Design review of an antibody Fv against an HK97 gp10 family phage protein

The target was an HK97 gp10 family phage protein from Clostridiaceae.

Target sequence: MASEDGFDLRELDNFQKKLLQKAQKEFPRETYRFLRKAGSKGRTHVARKSRSIVKKKSGNYHKGWKRGKAYKKRSNDAYEVQIRNSAPHAHLIEYGHRQVTKDGREVGFVEGKHVLEKGIKEFQSEYFDMVEDWLDEMLDKGL

Starting Fv, with heavy (HC) and light (LC) chains each numbered sequentially: VH: QVQLQQSGPELVRPGASVKMSCKASGYTLTGSLIHWVKQRPGQALEWIGMIYFDLGVPTLNQKFRGKATLNVDKSSNTAYMQLSSLTSEDSAVYYCARESGVIKYWGQGTTLTVSS VL: DIQMTQSPASLSASVGETVTITCRASENINNRFTWYQQKQGKSPQLLVYNANNLGEGVPSRFSGSGSGTQFSLKINSLQPEDFGGYFCQHRSLTSYTFGGGTKLEVK

Modelled complex:
């Protein structure tokens, strides 16, 4: 999967970022629970988007959308959850591929459909709403 | 008994700056969001911004960026708002309010009059 | 930015009457919605939070309802102390928006 298959938090303002960092430090169990919930909603959205973009030739692609495990990055202490497709040809659909003849000669290129990228971008506003709701809950818990 | 006490009324000239205070007695502002709200005579409430008391990190209504600056002093349990480059449009009552889950406690308001 | 359209702007009623004030949000805000009462010359006072929860000490003749984009405050059997200003508010961590207010006056 591409390095851009998570949610982009650069659009949070400094206030939200500081609150989020404090909440993640003080409430680690709630942080993982939130990420699992958000990742599952994101996966559902991407799966729905994929059916509007990719015509079905095999059910394996459309059934292949998974929420990864939520984890904490050691390099910067960021919490992440991934959305991925486990189907064997998912990367070819996402990023495109070259067409070759039986003798190995390249004769063309099939453009990628960027289903994951498009789905993540569409979900991003809902994700920000979820982050705001979650931070309000953490303030109620004594953040 | 438990109240937010705001600083007294201010009469200032155009172009000046003013700094208002909002202090709690009987409890700590730790764990609170402190809001600032403007109300001109006969008009609706207008949200200026808020500051998370524990970290001193503010966020402002975009309309008030460059006009208002929010700060806290944890040692005195006080929040501050500074308004700069004052004009007659800044004449209003200014409230502070405390949020901890819900906005429940409001200060009594500080009246600002900008007059030449 | 979310806009809150409050109506009516003013309302005349007699003691004992039942009145309803409304607010409409420009987009779905779920239940992140609050009613305040403000007497002339005084600071606002919490009335209803999360759309339908009464604040502490608020008389039961007040009730809030609605979710999403449409919200109402109902005051049953008005008392003399109920006349004054009423404001709705949407809140989020990045932005707080007040409605334009309703002046409730004795007829």
């Amino acid at each position: 999967m591409a390095s851009e298959d998570g949610f982009d938090l650069r659009e949070l303002d400094n206030f939200q970022k500081k609150l989020l960092q404090k909440a993640q430090k003080e409430f680690p169990r709630e942080t993982y629970r939130f990420l699992r919930k958000a990742g599952s909603k994101g996966r559902t959205h991407v799966a729905r988007k994929s059916r509007s973009i990719v015509k079905k030739k095999s059910g394996n692609y459309h059934k292949g959308w998974k929420r990864g495990k939520a984890y904490k990055k050691r390099s910067n202490d960021a919490y992440e959850v991934q959305i991925r497709n486990s189907a064997p040809h998912a990367h070819l659909i996402e990023y495109g591929h070259r067409q070759v003849t039986k003798d190995g000669r390249e004769v063309g290129f099939v453009e990628g459909k960027h289903v994951l990228e498009k789905g993540i971008k569409e979900f991003q506003s809902e994700y920000f709403d979820m982050v705001e709701d979650w931070l309000d809950e953490m303030l109620d818990k004594g953040l | 008994q438990v109240q937010l006490q705001q600083s007294g009324p201010e009469l200032v000239r155009p172009g000046a700056s003013v700094k208002m205070s909002c202090k709690a007695s009987g409890y700590t502002l730790t764990g609170s969001l402190i809001h600032w709200v403007k109300q001109r005579p006969g008009q609706a409430l207008e949200w200026i911004g808020m500051i998370y008391f524990d970290l001193g990190v503010p966020t402002l209504n975009q309309k008030f960026r460059g006009k208002a600056t929010l700060n806290v002093d944890k040692s005195s349990n006080t929040a501050y708002m500074q308004l700069s480059s004052l004009t007659s449009e800044d004449s209003a009552v200014y409230y502070c309010a405390r949020e901890s889950g819900v906005i429940k406690y409001w200060g009594q308001g500080t009246t600002l009059t900008v007059s030449s | 930015d979310i806009q809150m359209t409050q109506s009516p702007a003013s309302l005349s009623a007699s003691v004992g009457e039942t009145v309803t004030i409304t607010c409409r949000a420009s987009e779905n805000i779920n239940n992140r919605f609050t009613w305040y009462q403000q007497k002339q010359g005084k600071s606002p006072q919490l009335l209803v939070y999360n759309a339908n929860n009464l604040g502490e000490g608020v008389p039961s003749r007040f009730s809030g309802s609605g979710s999403g984009t449409q919200f109402s405050l109902k005051i049953n059997s008005l008392q003399p102390e109920d006349f004054g200003g009423y404001f709705c508010q949407h809140r989020s961590l990045t932005s707080y928006t007040f409605g334009g207010g309703t002046k409730l006056e004795v007829k």

All structures and binding changes were predicted by computation, and none was confirmed by measurement.

HC Y52F + LC R32Y + LC R91N pushed predicted binding sharply downward. In the starting design, LC Arg32 and Arg91 formed salt bridges with target Asp136, Arg32 also reached Asp133, and HC Tyr52 hydrogen-bonded to target Lys22 and the Leu143 backbone. The variant could not be placed reliably. Removing two positive charges from an acidic surface was a plausible cause, though no mutation was isolated.

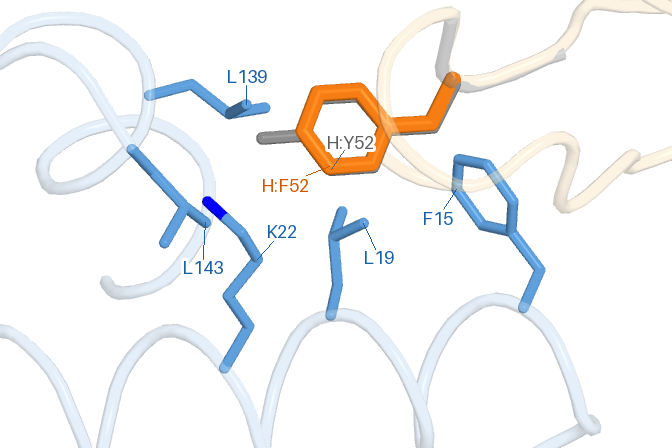
HC Y52F overlaid on the parent pose near target Phe15, Leu19, Lys22 and Leu143, with the old side chain gray, the new one orange and target residues blue. These views use one predicted model apiece and draw its polar contacts as dashes; the discussion ignores those that don't recur across predictions.

There was reason to expect that HC L33K + LC L93G made binding much weaker. HC Leu33 had rested against target Phe15 and Leu139, and LC Leu93 against target Leu19, Glu132 and Leu135. No dependable complex emerged, but putting a lysine among nonpolar groups while removing a second leucine probably disrupted the hydrophobic contact.

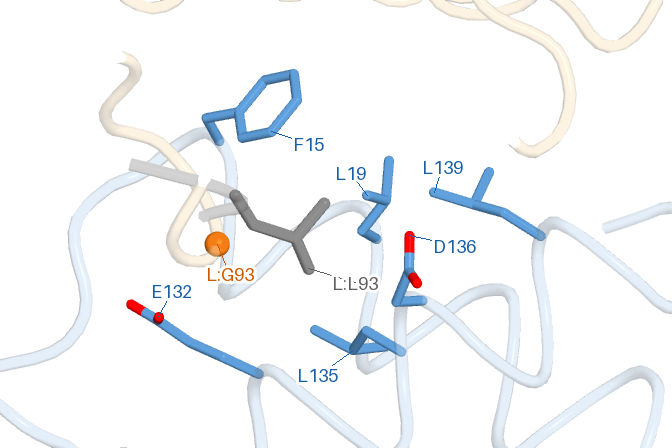
LC L93G overlaid on the parent pose near target Leu19, Glu132 and Leu135.

Against the parent sequence, HC G101P + LC R91K tied on predicted affinity and was not kept. LC Lys91 preserved the salt bridge to target Asp136, suggesting that either positive side chain could serve. HC Pro101 in CDR-H3 settled against target Asp140 and the LC Leu93 backbone bonded to target Glu132, while LC Arg32 lost its packing against Asp136.

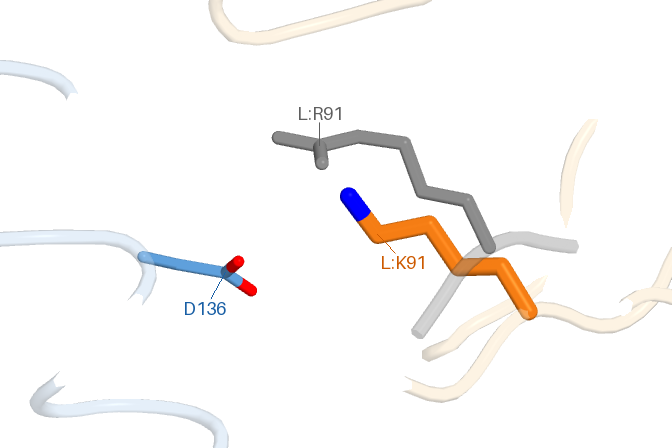
LC R91K beside target Asp136.

HC Y52T + LC S92G + LC L93I was predicted to make the Fv a far looser binder. Threonine was probably too short to reproduce the contacts of HC Tyr52 with target Leu19 and Lys22. In CDR-L3, Ser92 had only grazed target Glu132, but a flexible glycine beside a beta-branched isoleucine might have reshaped the loop. Without a trustworthy structure, both explanations remained conjecture.

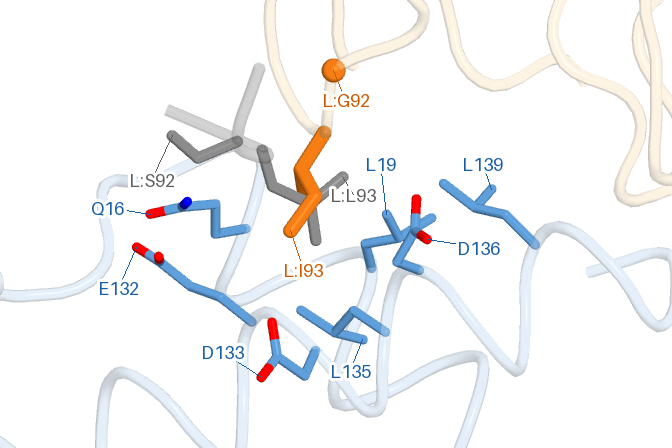
LC S92G + LC L93I near target Leu19, Glu132 and Leu135.

What LC L93F + LC T94S did to modelled binding was reduce it. LC Phe93 kept the leucine's partners, reached target Gln16 and made a backbone hydrogen bond to target Asp136. However, LC Ser94 gave up the threonine's hydrogen bond and packing with target Glu132, and LC Arg91 lost its salt bridge. Those losses apparently outweighed the added aromatic surface.

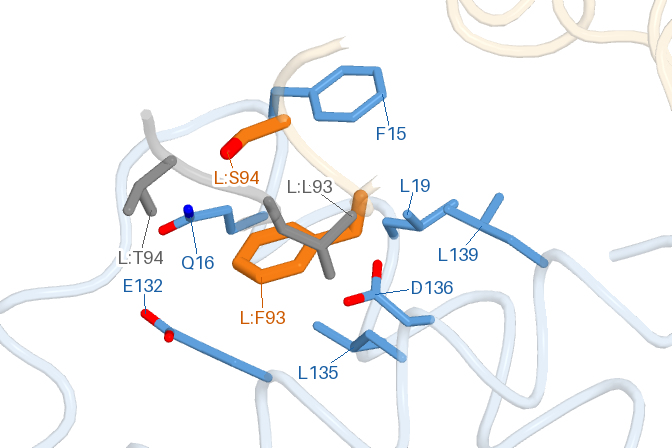
LC L93F + LC T94S near target Gln16, Leu19, Glu132 and Asp136.

Basically, HC P58S + LC L93G left predicted binding where it was. HC position 58 only brushed target Phe15 before and after. LC Gly93 surrendered the leucine's packing, but HC Tyr52 and LC Thr94 both closed on Phe15, perhaps compensating. Because glycine was tolerated here, HC L33K became the likelier cause of the earlier drop with LC L93G.

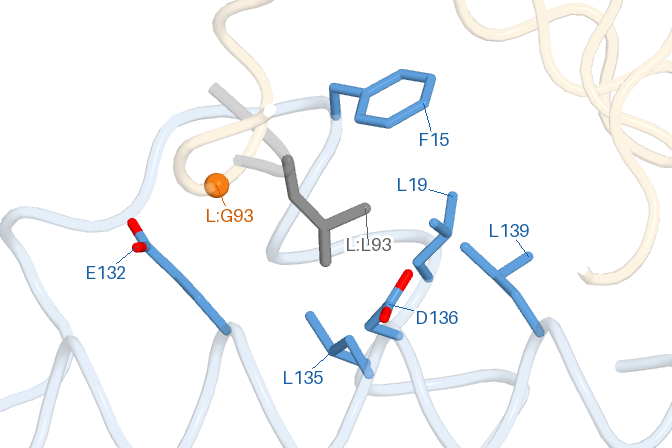
LC L93G near target Phe15, Leu19, Glu132 and Leu135.

HC Y52F + HC L55I + HC P58V was expected to make binding neither stronger nor weaker. In CDR-H2, Phe52 traded the tyrosine's hydrogen bonds for wider packing that included target Phe15 and Leu143. HC Ile55 kept target Lys18 but lost Lys22, and HC Val58 stayed peripheral. HC Gly31 and Ser100 gained hydrogen bonds to the target backbone, while LC Arg32 let go of target Asp136. This tolerance of phenylalanine pointed toward the lost arginines in the first variant.

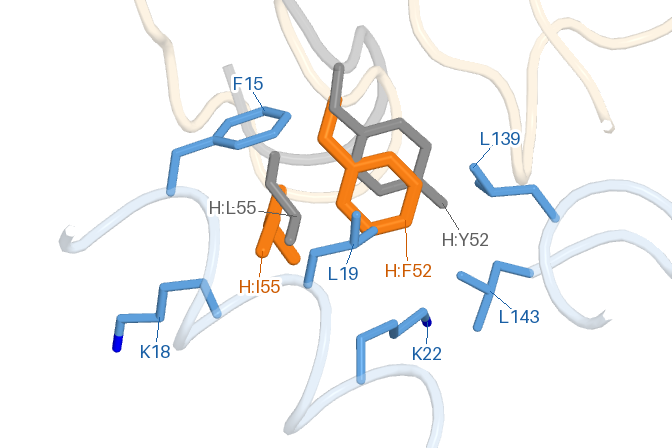
HC Y52F + HC L55I near target Phe15, Lys18, Lys22 and Leu143.

Against the parent sequence, still the starting design, LC L93P + LC T94S lost on computed affinity. Its binding geometry was uncertain. Proline could have constrained CDR-L3 and removed packing against target Leu19 and Leu135. Both variants carrying LC T94S had declined, which hinted that the threonine's contact with target Glu132 mattered, although each also changed LC position 93.

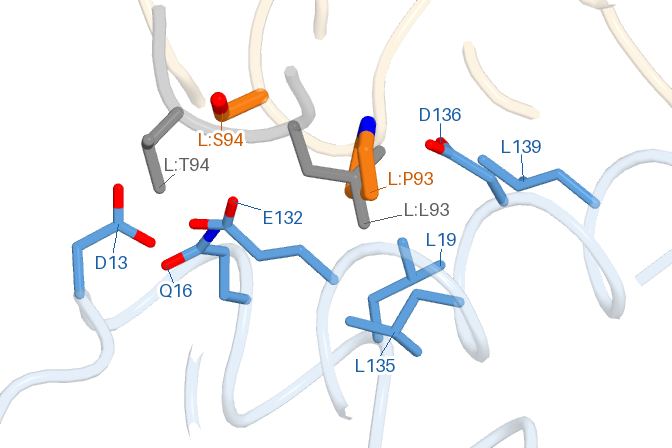
LC L93P + LC T94S near target Gln16, Leu19, Glu132 and Leu135.

LC R91Q + LC S92R likely made the Fv a tighter binder, according to the prediction, and became the parent sequence. LC Gln91 abandoned the salt bridge to target Asp136, but LC Arg92, replacing a marginal serine, formed salt bridges with target Asp129, Glu132 and Asp133 and bonded to the Asp129 backbone. Moving the charge one position along CDR-L3 seemed to aim it better at this acidic helical face. HC Tyr52 and LC Leu93 also gained packing, against target Leu139 and Phe15 respectively.

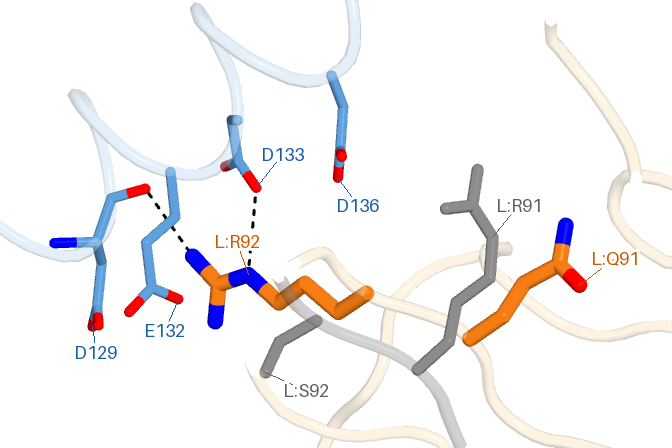
LC R91Q + LC S92R near target Asp129, Glu132, Asp133 and Asp136.

What HC D54S + LC R32Y + LC L93G did to predicted binding was reduce it greatly. In the new parent sequence, HC Asp54 paired with target Lys22, LC Arg32 paired with target Asp136, and LC Leu93 lay against target Phe15, Leu19 and Leu135. The variant had no reliable placement. Losing both charge pairs along with the leucine was probably more than the interface could absorb.

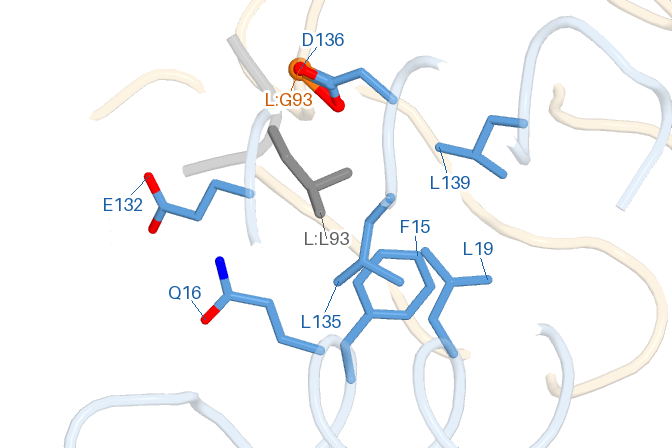
LC L93G near target Phe15, Leu19 and Leu135.

HC Y52N + LC R92D pushed computed binding steeply downward. LC Asp92 would have faced target Asp129, Glu132 and Asp133, turning attraction into likely repulsion. HC Asn52 also lacked the ring that had met target Leu19, Leu139 and Leu143. The complex was too uncertain to interpret, and the two effects could not be separated.

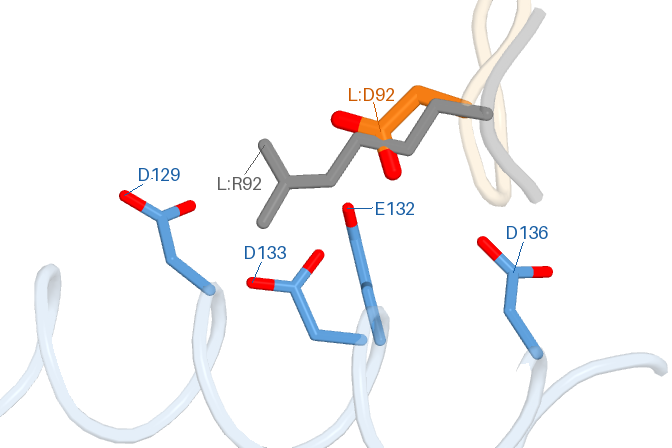
LC R92D overlaid on the parent pose near target Asp129, Glu132 and Asp133.

There was reason to expect that HC G31F + HC D54N left binding about the same. The new CDR-H1 phenylalanine found no lasting partner. HC Asn54 lost the aspartate's salt bridge to target Lys22, and HC Tyr52 lost its hydrogen bond to that lysine. These links seemed dispensable in this setting, perhaps because water competed for them.

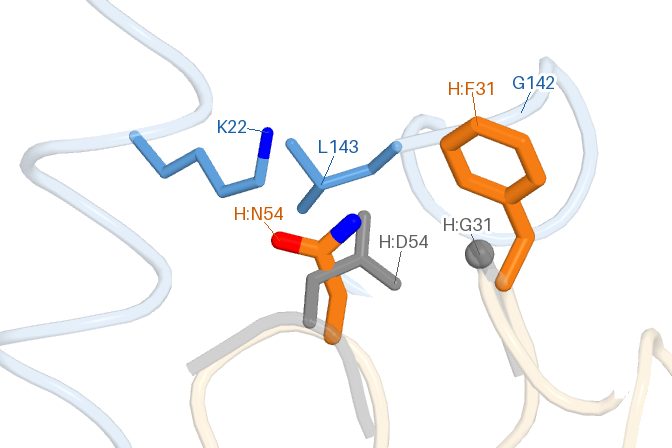
HC G31F + HC D54N near target Lys22, Gly142 and Leu143.

Against the parent sequence, LC R92S + LC L93G lost heavily on predicted affinity. It removed the arginine's salt bridges and the leucine's hydrophobic contacts, and yielded no credible complex. LC Gly93 had been tolerated while LC Arg91 was present, but here neither position 91 nor 92 carried a charge. CDR-L3 therefore appeared to need a positive residue facing the target's acids.

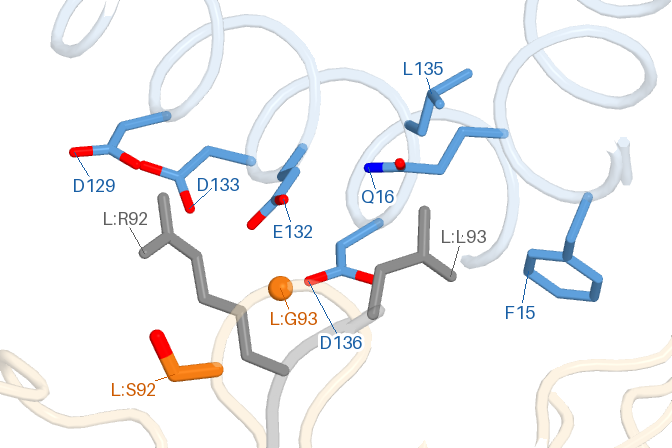
LC R92S + LC L93G overlaid on the parent pose near target Phe15, Asp129, Glu132 and Asp133.

LC N30K + LC L93H made the Fv a tighter binder in the model, and both mutations were carried forward. In CDR-L1, Lys30 formed a salt bridge to target Asp133 where asparagine had made no stable contact. LC His93 left the leucine's nonpolar partners and hydrogen-bonded to target Glu132 and Asp133, with its backbone bonding to Asp136. LC Arg32 also reached target Asp140, and LC Thr94 gained contacts with target Phe15 and Asp136. Fuller engagement of the acidic face plausibly outweighed the contacts that HC Tyr52 lost.

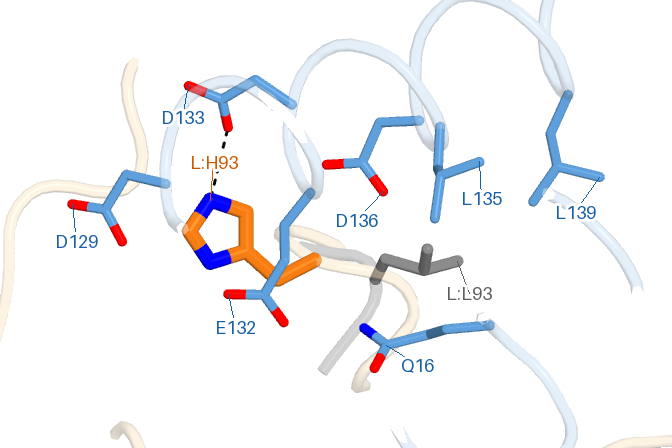
LC L93H near target Asp129, Glu132, Asp133 and Asp136.

What HC V57P + LC K30W did to expected binding was cut it severely. Tryptophan could not replace the salt bridge from LC Lys30 to target Asp133. Proline may also have distorted CDR-H2 where Val57 had sat against target Phe15 and Lys18. No reliable structure was available to check either idea.

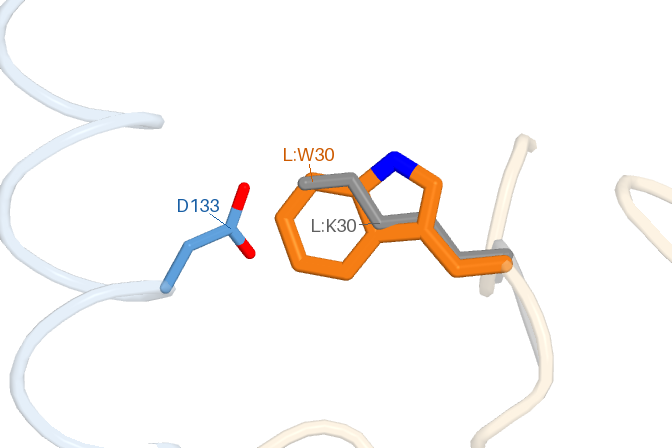
LC K30W overlaid on the parent pose beside target Asp133.

Basically, HC G31W + HC P58A moved predicted binding nowhere, and the parent sequence stood. HC Trp31 reached target Leu143, while HC Ala58, like the proline before it, only skimmed target Phe15. Extra contact with the target's terminal loop residue apparently counted for little, possibly because that end was mobile.

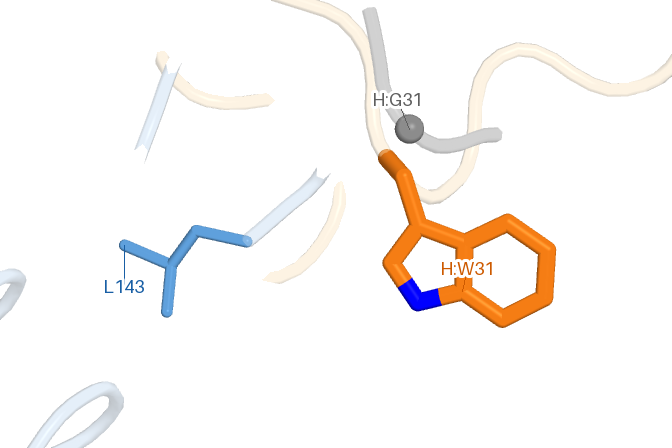
HC G31W beside target Leu143.

There was reason to expect that HC Y52D + HC E99Q + HC S100K made binding stronger, and all three mutations were kept. HC Asp52 exchanged the tyrosine's packing and hydrogen bond for a salt bridge with target Lys22, which HC Asp54 also engaged again. In CDR-H3, Gln99 removed a negative charge near target Asp140, and Lys100 bonded to the target Gly142 backbone where serine had made no lasting contact. LC Arg32 and Thr94 lost polar links to target Asp136. Better charge matching was a reasonable explanation, but no single mutation could be credited.

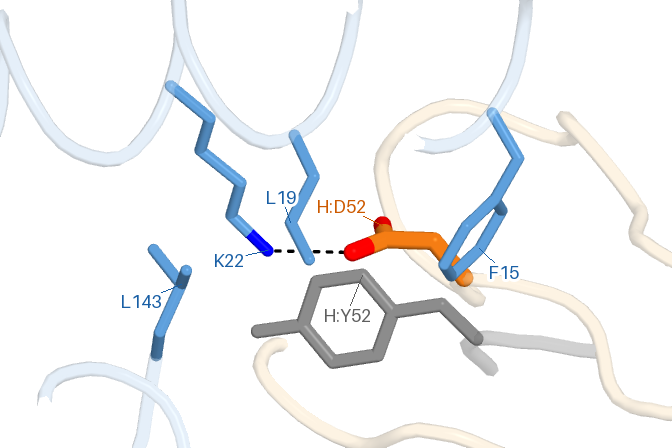
HC Y52D near target Phe15, Leu19, Lys22 and Leu143.

That variant was the best overall, combining HC Y52D + E99Q + S100K with LC N30K + R91Q + S92R + L93H. It was predicted to bind far better than the starting design, with moderate confidence in its modelled interface.

Final sequence: VH: QVQLQQSGPELVRPGASVKMSCKASGYTLTGSLIHWVKQRPGQALEWIGMIDFDLGVPTLNQKFRGKATLNVDKSSNTAYMQLSSLTSEDSAVYYCARQKGVIKYWGQGTTLTVSS VL: DIQMTQSPASLSASVGETVTITCRASENIKNRFTWYQQKQGKSPQLLVYNANNLGEGVPSRFSGSGSGTQFSLKINSLQPEDFGGYFCQHQRHTSYTFGGGTKLEVK

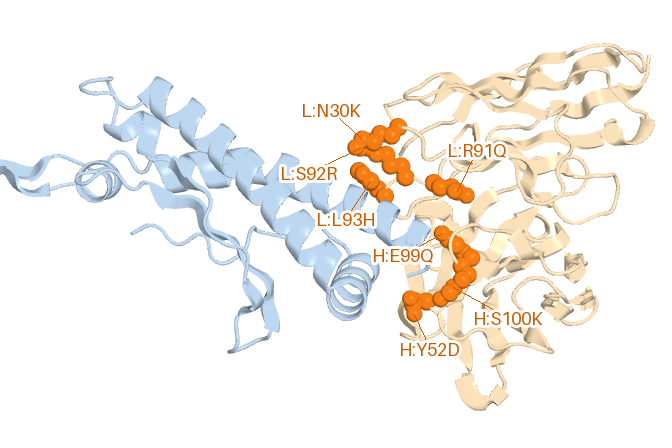
The whole final complex, with the target pale blue, the binder pale orange and side chains that differ from the start as orange spheres.

The predictions favored positive and hydrogen-bonding side chains opposite the target's acidic helical face, from Asp129 to Asp140. In the final model, LC Lys30 and Arg92 paired with target Asp133, LC Arg32 paired with Asp140, and LC His93 bonded to Glu132 and Asp133. Around target Phe15, Leu139 and the Lys18 side chain, the models retained nonpolar packing from HC Leu33, Met50, Leu55 and Val57, supported by HC Thr59 and LC Thr94. HC Met50 and Thr59 were never varied. As a group, the predictions also favored acids at HC 52 and 54 facing target Lys22, a neutral residue at HC 99, and a lysine at HC 100 long enough to reach target Gly142.

The changes to avoid, all inferred from combined mutations, were a charge at HC 33, an acid at LC 92, loss of the positive residues in CDR-L1, and leaving both LC 91 and 92 neutral. Proline at HC 57 or LC 93, serine at LC 94, and threonine or asparagine at HC 52 also appeared only in variants predicted to bind more weakly. Aromatic bulk at HC 31 and substitutions at HC 58 brought no evident gain.